Researcher: The starting design is a nanobody against GlcG protein from a Dehalococcoidia bacterium.

Target: MIEQQTLGLAEAEKAVTAMTEEASKGGRPMSMAVVDAWGNLISFARMNGASPLTARMAINKAYTAASFGIDTRNVNQWFKDAGKDVAWYDDHRLTVIHGGVAIRTKEGTLVGAIGTSGRHEDEDEALALVGKKALEDDI

Starting nanobody: EVKLVESGGGLVQPGGSLRLSCAASGSTFSKLSVGWYRQTPGKQRDLVADIDPKNDIYYGDSVKGRFTISRDNTKNTVYLQMNSLKPEDTAVYYCYGAEGFSNRYWGQGTQVTVSS

Computed backbone of the complex, before any changes:
Amino acid sequence: MIEQQTLGLAEAEKAVTAMTEEASKGGRPMSMAVVDAWGNLISFARMNGASPLTARMAINKAYTAASFGIDTRNVNQWFKDAGKDVAWYDDHRLTVIHGGVAIRTKEGTLVGAIGTSGRHEDEDEALALVGKKALEDDI
Amino acid sequence: EVKLVESGGGLVQPGGSLRLSCAASGSTFSKLSVGWYRQTPGKQRDLVADIDPKNDIYYGDSVKGRFTISRDNTKNTVYLQMNSLKPEDTAVYYCYGAEGFSNRYWGQGTQVTVSS
């Protein structure tokens, strides 16, 4: 038997609330997702007017960051450096678009990830970092 | 610091057209996402349209096909061409600009009234 530390509902809702509040200050509506250490969805929000594609992309970015244990920006770079294609993993949920952010404890344990979508991928990532920042005292 | 100043509002009959302009002063216009909100009394501001630094465009559902947003970075100006205007388009229209989540800028607003 093994034990695995992971984000729970309270942490996931805290991150989604912080991201929703920030995105609501102006700009295009977005979707936000928080997944546990295994990439399973815990909490999700789609702002009014955010397209269905943004919902799927936010979830997929969170899933990818949890699966690789690193931010999707760094997953993208890893595939480029290796000369490999993410499609070879045969998992259509994987995406290398920026906006997925891995969540680790101070000890380095992967506990989950955040994903967002709705704007340019660098802005998506910036919003996910707002969610990560909101958890800094919990992890 | 960026200042945004709207112009072009006014009274127009249903089916008519108006063109709103938003002139930006300050140094970073080309890096802004810029756009338009509108607000009727007692309601929250609604995003009408925006255009990001890479010219990707968003329209709210109620204005698609009738409104066109554009930007001219050489004049630090964003435009909203409003065609086929309806009484429900009556609102105060606000210019909006943002540098990601760091800085946000709002104009003072210009009234658009669509009425017989």
């Amino acid at each position: 038997m093994i034990e695995q530390q992971t984000l729970g509902l309270a942490e996931a809702e805290k991150a989604v609330t912080a991201m929703t509040e920030e995105a609501s200050k102006g700009g295009r509506p977005m979707s936000m997702a928080v997944v546990d250490a295994w990439g399973n969805l815990i909490s999700f929000a789609r702002m009014n007017g955010a397209s269905p594609l943004t919902a799927r992309m936010a979830i997929n970015k969170a899933y990818t960051a949890a699966s690789f244990g690193i931010d999707t920006r760094n997953v993208n770079q890893w595939f480029k450096d290796a000369g490999k294609d993410v499609a070879w993993y045969d998992d259509h949920r994987l995406t290398v678009i920026h906006g997925g952010v891995a969540i680790r404890t101070k000890e380095g344990t992967l506990v989950g990830a955040i994903g967002t979508s709705g704007r340019h991928e660098d802005e998506d990532e910036a919003l996910a970092l707002v969610g990560k920042k909101a958890l800094e005292d919990d992890i | 610091e960026v200042k945004l100043v709207e112009s072009g509002g006014g009274l127009v009959q249903p089916g008519g057209s108006l063109r709103l302009s938003c002139a930006a002063s300050g140094s970073t216009f080309s890096k802004l996402s810029v756009g338009w909100y509108r607000q009727t009394p007692g309601k929250q501001r609604d995003l009408v349209a925006d255009i990001d630094p890479k010219n990707d465009i968003y329209y709210g559902d109620s204005v698609k096909g009738r409104f066109t947003i554009s930007r001219d970075n050489t004049k630090n100006t964003v435009y909203l061409q409003m065609n086929s205007l309806k009484p429900e388009d009556t609102a105060v229209y606000y210019c909006y600009g943002a540098e990601g989540f760091s800085n946000r800028y709002w104009g003072q607003g210009t009234q658009v009234t669509v009425s017989s």

Numbering each chain sequentially, without an antibody scheme, how does the binder sit?

Modeller: Its CDR2 meets a target loop, with binder Asp50 and Asp56 forming salt bridges to target Arg28. Binder Tyr37 and Tyr96 hydrogen-bond to that loop's backbone, while Phe101 and Arg104 of CDR3 reach neighbouring helices. Every structure and binding effect here is a computational prediction, not a measurement.

Researcher: Binder Arg104 lies against target Lys25 and holds Glu22 by a salt bridge and a backbone hydrogen bond. How would R104K change the interaction?

Modeller: It is predicted to weaken it. Lysine keeps the salt bridge and packing but loses the hydrogen bond, suggesting that charge alone cannot replace arginine's flat, hydrogen-bonding tip.

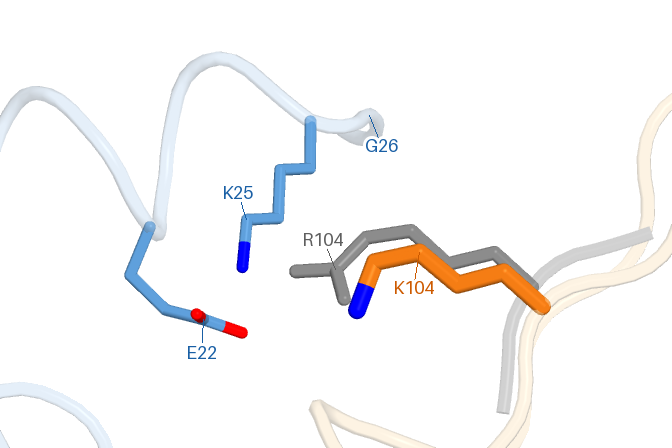
R104K, with the old side chain gray, the new one orange, and target Glu22, Lys25 and Gly26 blue. Only one of the repeated predictions is pictured each time, with dashes for its possible hydrogen bonds; only those that persist from model to model count as bonds in the text.

Researcher: In CDR2, Tyr58 rests on target Arg28 and Pro29. Y58I: keep or toss?

Modeller: Toss; predicted binding worsens sharply. No reliable pose emerges, perhaps because branched isoleucine lacks a flat face to lay against those residues.

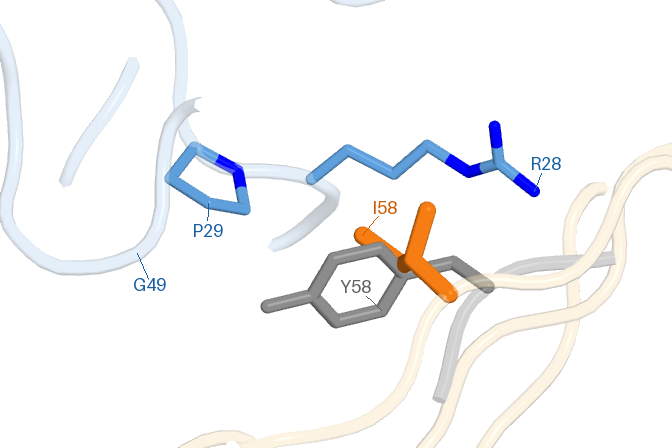
Y58I beside target Arg28 and Pro29.

Researcher: I57W+Y58V+R104F changes both those positions, plus binder Ile57, which grazes target Arg28. Does it bind worse than the parent sequence?

Modeller: Yes, far worse in the prediction, with no dependable placement. Losing the ring at 58 may contribute, but the mutations cannot be separated.

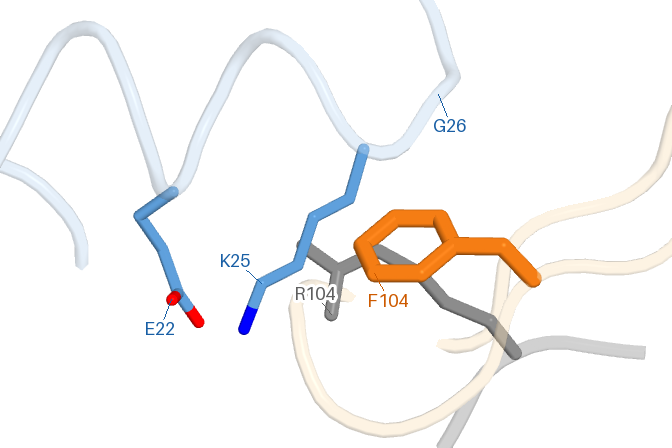
R104F beside target Glu22, Lys25 and Gly26.

Researcher: Y58W enlarges the ring over target Arg28 and Pro29. Is this variant a weaker or stronger partner?

Modeller: Stronger, as modelled, so it becomes the parent sequence. Tryptophan covers the same residues, and binder framework Leu47 now meets target Gly27. A broader aromatic face probably suits the arginine and proline.

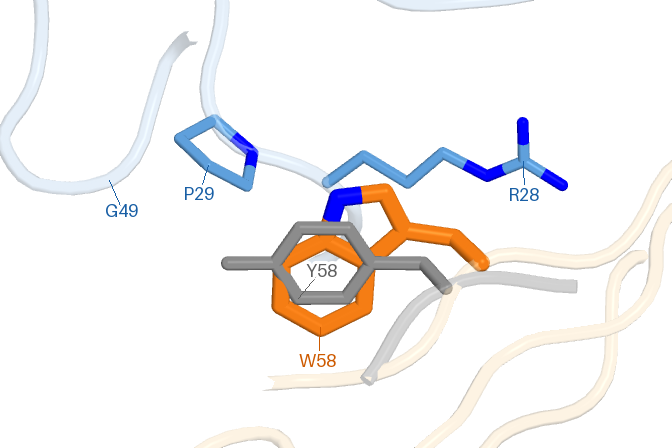
Y58W with target Arg28 and Pro29.

Researcher: Binder Phe101 nestles among target Glu22, Arg119, Glu123, Ala126 and Leu127. Does F101Y favour binding or disfavour it?

Modeller: Neither, by prediction, so Phe101 stays. Tyrosine keeps the packing and adds hydrogen bonds to target Arg119 and the Glu123 backbone, which may only repay the cost of taking its hydroxyl out of water.

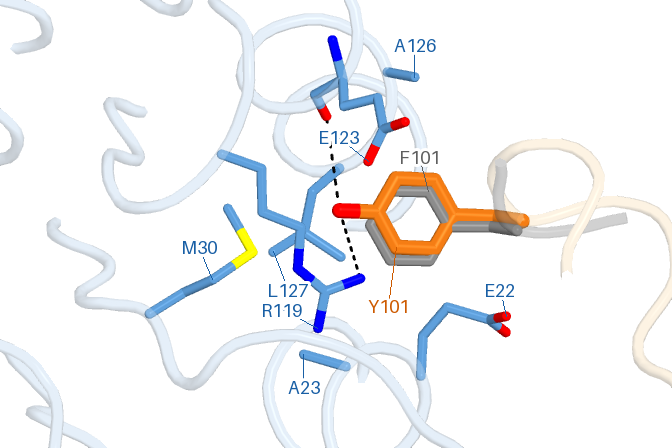
F101Y among target Glu22, Arg119, Glu123, Ala126 and Leu127.

Researcher: If we put F101W into that same pocket, does the binder hold on any differently?

Modeller: Yes, its predicted hold is much weaker. Tryptophan adds contacts with target Ala23, Met30 and the Glu123 backbone, while packing on target Gly27 passes from binder Leu47 to Tyr96. The bulkier ring may shift the binder's seating.

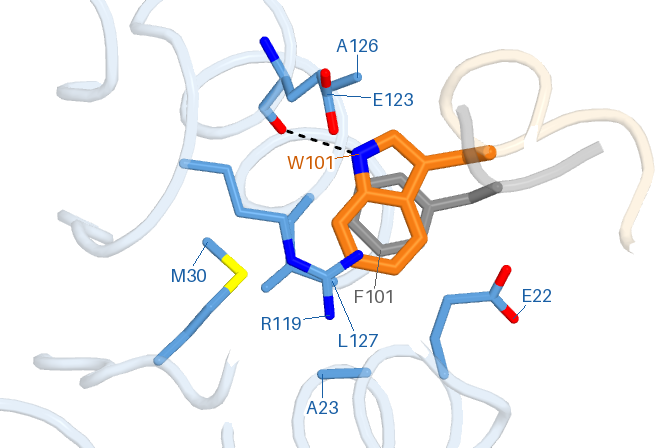
F101W among target Ala23, Met30, Arg119 and Glu123.

Researcher: In the parent sequence, CDR3's Tyr96 lies against target Gly26. What would Y96Q do to the interaction?

Modeller: It is expected to weaken it. Glutamine hydrogen-bonds to the target Lys25 backbone, but binder Arg104 loses its backbone bond to Glu22, and Leu47 replaces Asp50 in packing against target Arg28. A ring probably covers the glycine loop better.

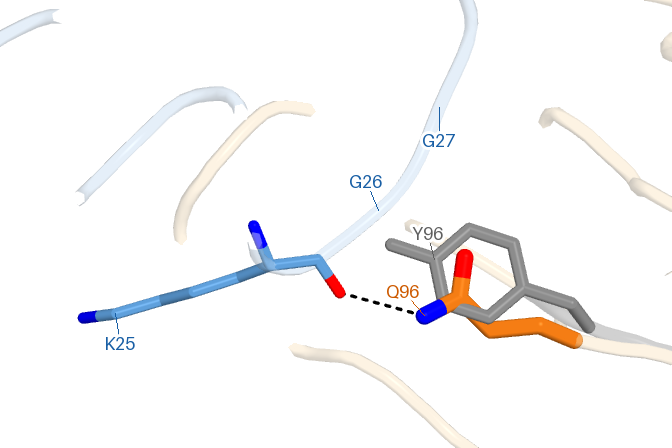
Y96Q beside target Lys25, Gly26 and Gly27.

Researcher: R104T replaces the arginine that engages target Glu22 and Lys25. Keep or toss?

Modeller: Toss; computed binding worsens. Threonine makes no lasting contact, probably being too short, and binder Leu47 leaves target Gly27.

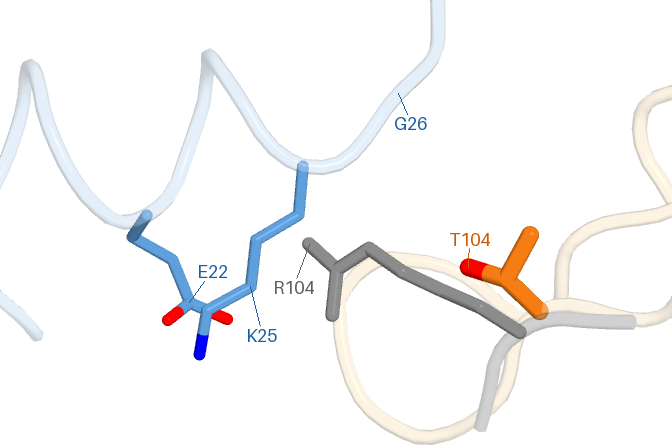
R104T with target Glu22, Lys25 and Gly26.

Researcher: Binder Lys54 leans on target His120, Ile57 skims Arg28, and Arg104 holds Glu22 and Lys25. Is K54F+I57Q+R104Y worse than the parent sequence?

Modeller: No, it is predicted to bind better, and all three mutations carry forward. Phe54 meets target His120, and Gln57 still only skims Arg28. Tyr104 hydrogen-bonds to target Glu22 and covers Lys25 and Gly26, while binder Tyr96 gains contact with Gly27. The new rings may pack better, but no single mutation can take the credit.

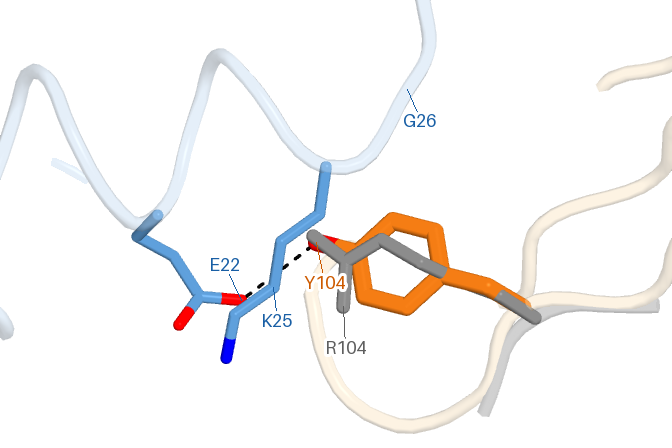
R104Y beside target Glu22, Lys25 and Gly26.

Researcher: CDR2's Asp52 only brushes target Arg28 and His120. Does D52V make a weaker or stronger partner?

Modeller: Much weaker, the prediction suggests, with no trustworthy pose. Such light contacts don't explain that, though the aspartate may shape CDR2 or help offset the arginine's charge.

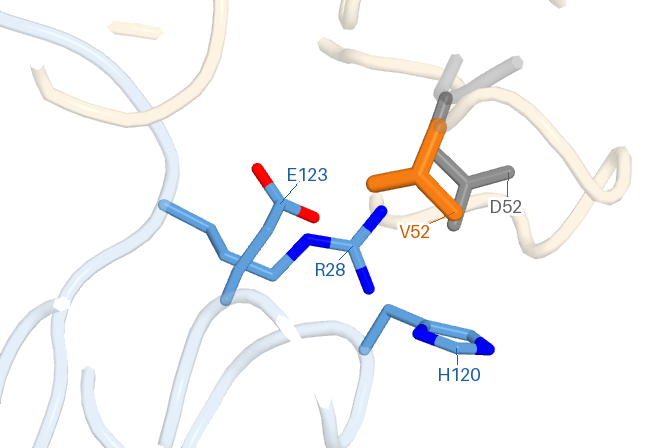
D52V near target Arg28, His120 and Glu123.

Researcher: D52G+D56Y+F101N replaces that aspartate, the Asp56 bridging to target Arg28, and the ring in the pocket. Does it favour binding or disfavour it?

Modeller: It strongly disfavours predicted binding, and the binder cannot be placed reliably. Removing both charge pairing and pocket packing is a plausible cause, with each mutation's share unknown.

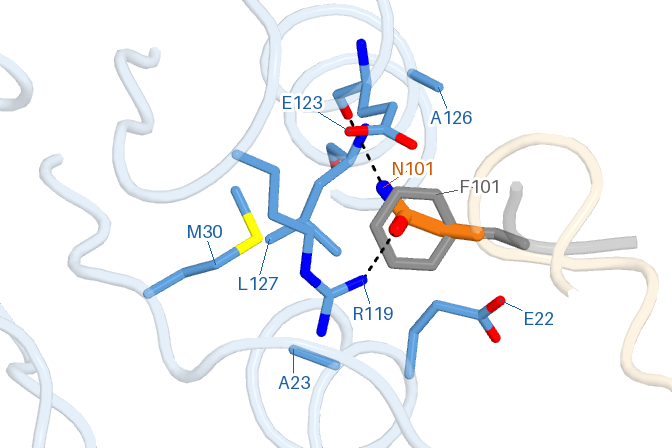
F101N among target Glu22, Arg119, Glu123, Ala126 and Leu127.

Researcher: Phe101 still sits between the target's helices. If we swap F101W into the present parent sequence, does the hold change?

Modeller: Yes, the modelled hold again weakens greatly. Tryptophan reaches target Ala23, Met30 and the Glu123 backbone but gives up packing on Glu123 and Ala126, and binder Tyr104 loses its bond to Glu22. The ring seems too large in either background.

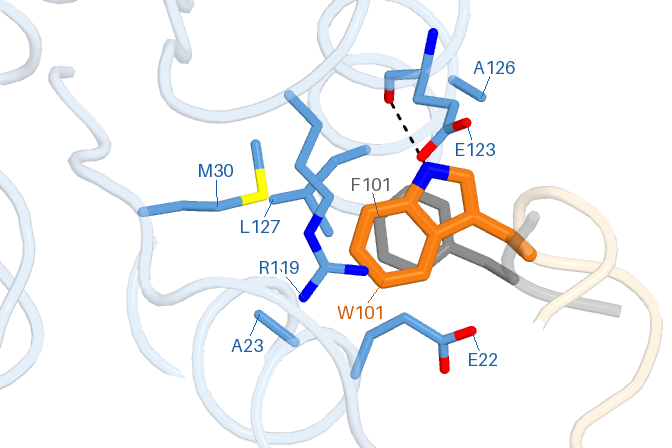
F101W with target Ala23, Met30, Glu123 and Ala126.

Researcher: Binder Tyr104 bonds to target Glu22 and covers Lys25 and Gly26. How would Y104N change the interaction?

Modeller: It would weaken it, by prediction. Asparagine merely grazes target Lys25. Like threonine, it probably lacks the reach.

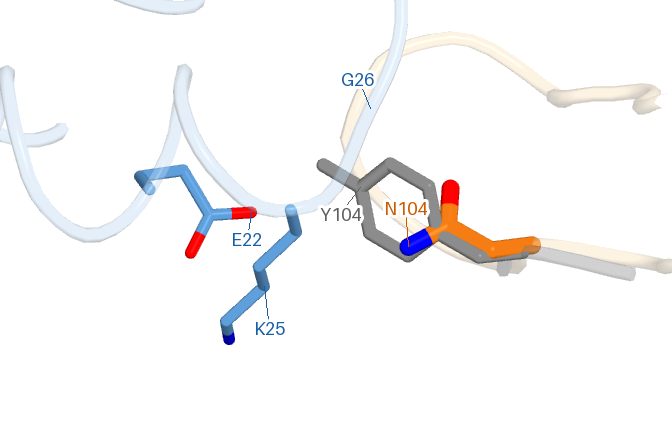
Y104N near target Glu22, Lys25 and Gly26.

Researcher: CDR3's Gly100 has only a glancing contact with target Glu123. G100E: keep or toss?

Modeller: Toss; expected binding falls steeply. Glutamate brushes target Asp122, Glu123 and Ala126. Binder Phe101 gains contact with target Ala23, while Asp50 loses its packing on Arg28. Repulsion between acids is a likely cause, and the loop may also need glycine's flexibility.

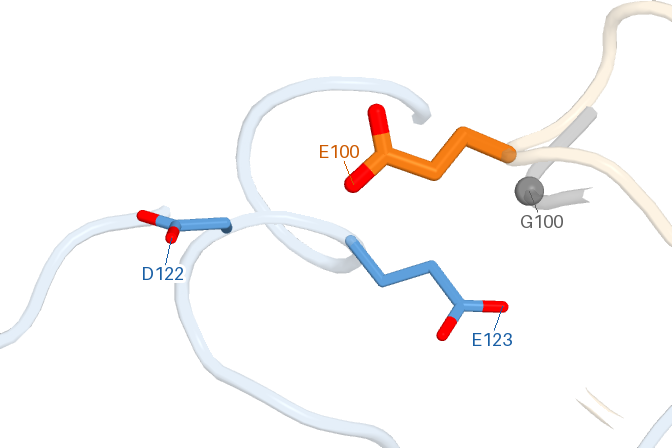
G100E beside target Asp122 and Glu123.

Researcher: F101L replaces the ring spanning target Glu22, Arg119, Glu123, Ala126 and Leu127. Is this variant worse than the parent sequence?

Modeller: Yes, far worse as computed. Leucine retains only target Ala126 and Leu127, and binder Tyr104 loses its bond to Glu22. Being hydrophobic is apparently not enough without filling the pocket.

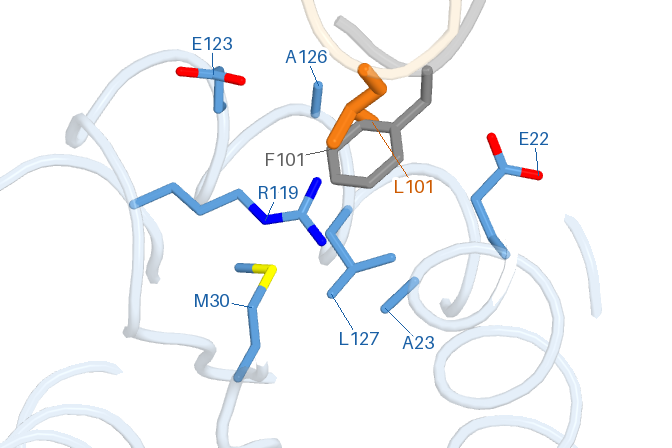
F101L among target Glu22, Arg119, Glu123, Ala126 and Leu127.

Researcher: Binder Phe54 rests against target His120. Is the F54W variant a weaker or stronger partner?

Modeller: Stronger in the prediction, making it the parent sequence. Tryptophan spans target His120 and Glu123, and binder Asp52 gains a salt bridge to Arg28. The wider ring may settle CDR2 more closely against the target.

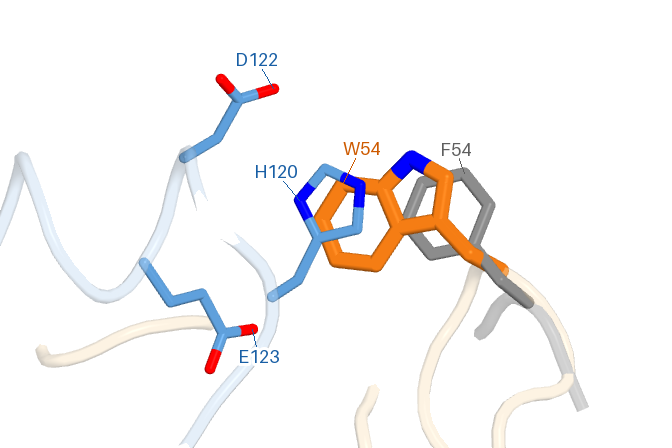
F54W beside target His120, Asp122 and Glu123.

Researcher: CDR2's Ile51 scarcely meets target Arg28. Does I51V favour binding or disfavour it?

Modeller: Neither, as modelled, so Ile51 stays. Valine's contact is just as faint, so trimming the side chain probably costs the interface little.

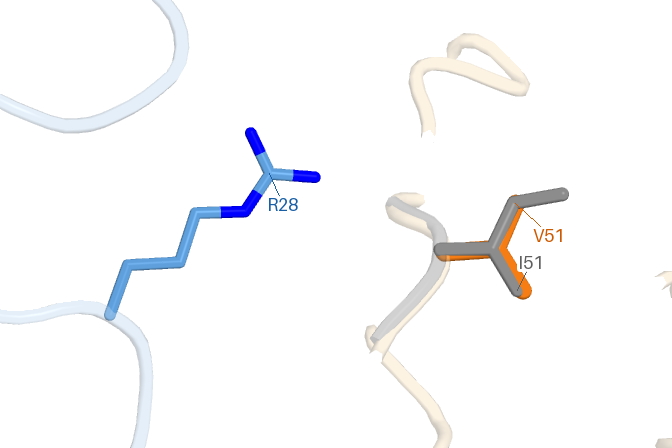
I51V near target Arg28.

Researcher: Which design is best overall?

Modeller: The one carrying K54W+I57Q+Y58W+R104Y. It is predicted to bind far better than the start, with a confidently modelled interface.

Final nanobody: EVKLVESGGGLVQPGGSLRLSCAASGSTFSKLSVGWYRQTPGKQRDLVADIDPWNDQWYGDSVKGRFTISRDNTKNTVYLQMNSLKPEDTAVYYCYGAEGFSNYYWGQGTQVTVSS

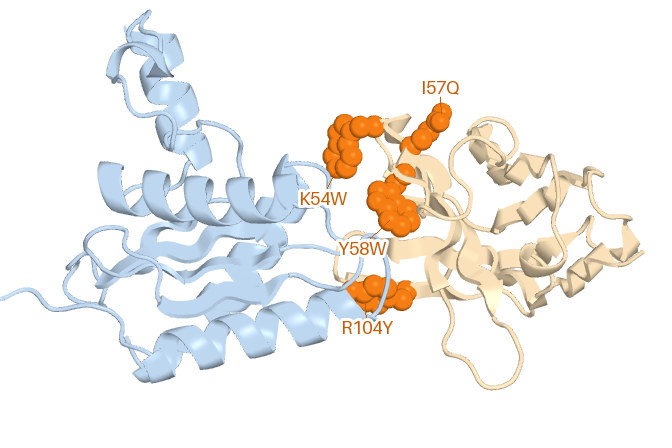
The final complex, with the target pale blue, the binder pale orange, and side chains that differ from the start as orange spheres.

Researcher: What does this target want from a binder?

Modeller: The predictions favour acids around target Arg28, supplied by binder Asp50, Asp52 and Asp56, with aromatic rings on the surrounding surface. Tryptophan suits binder position 58, over target Arg28 and Pro29, and position 54, over His120 and Glu123. Binder Tyr37, Leu47 and Tyr96 meet the target loop at Gly27.

Binder position 101 needs a closely sized ring, phenylalanine or tyrosine. Position 104 does best with a long side chain that both packs and hydrogen-bonds, such as tyrosine or arginine.

The predictions argue against branched aliphatic residues at 58, tryptophan or leucine at 101, lysine or short residues at 104, glutamine at 96, and glutamate at 100 beside the target's acids. They also favour keeping Asp52, even when its contacts look slight.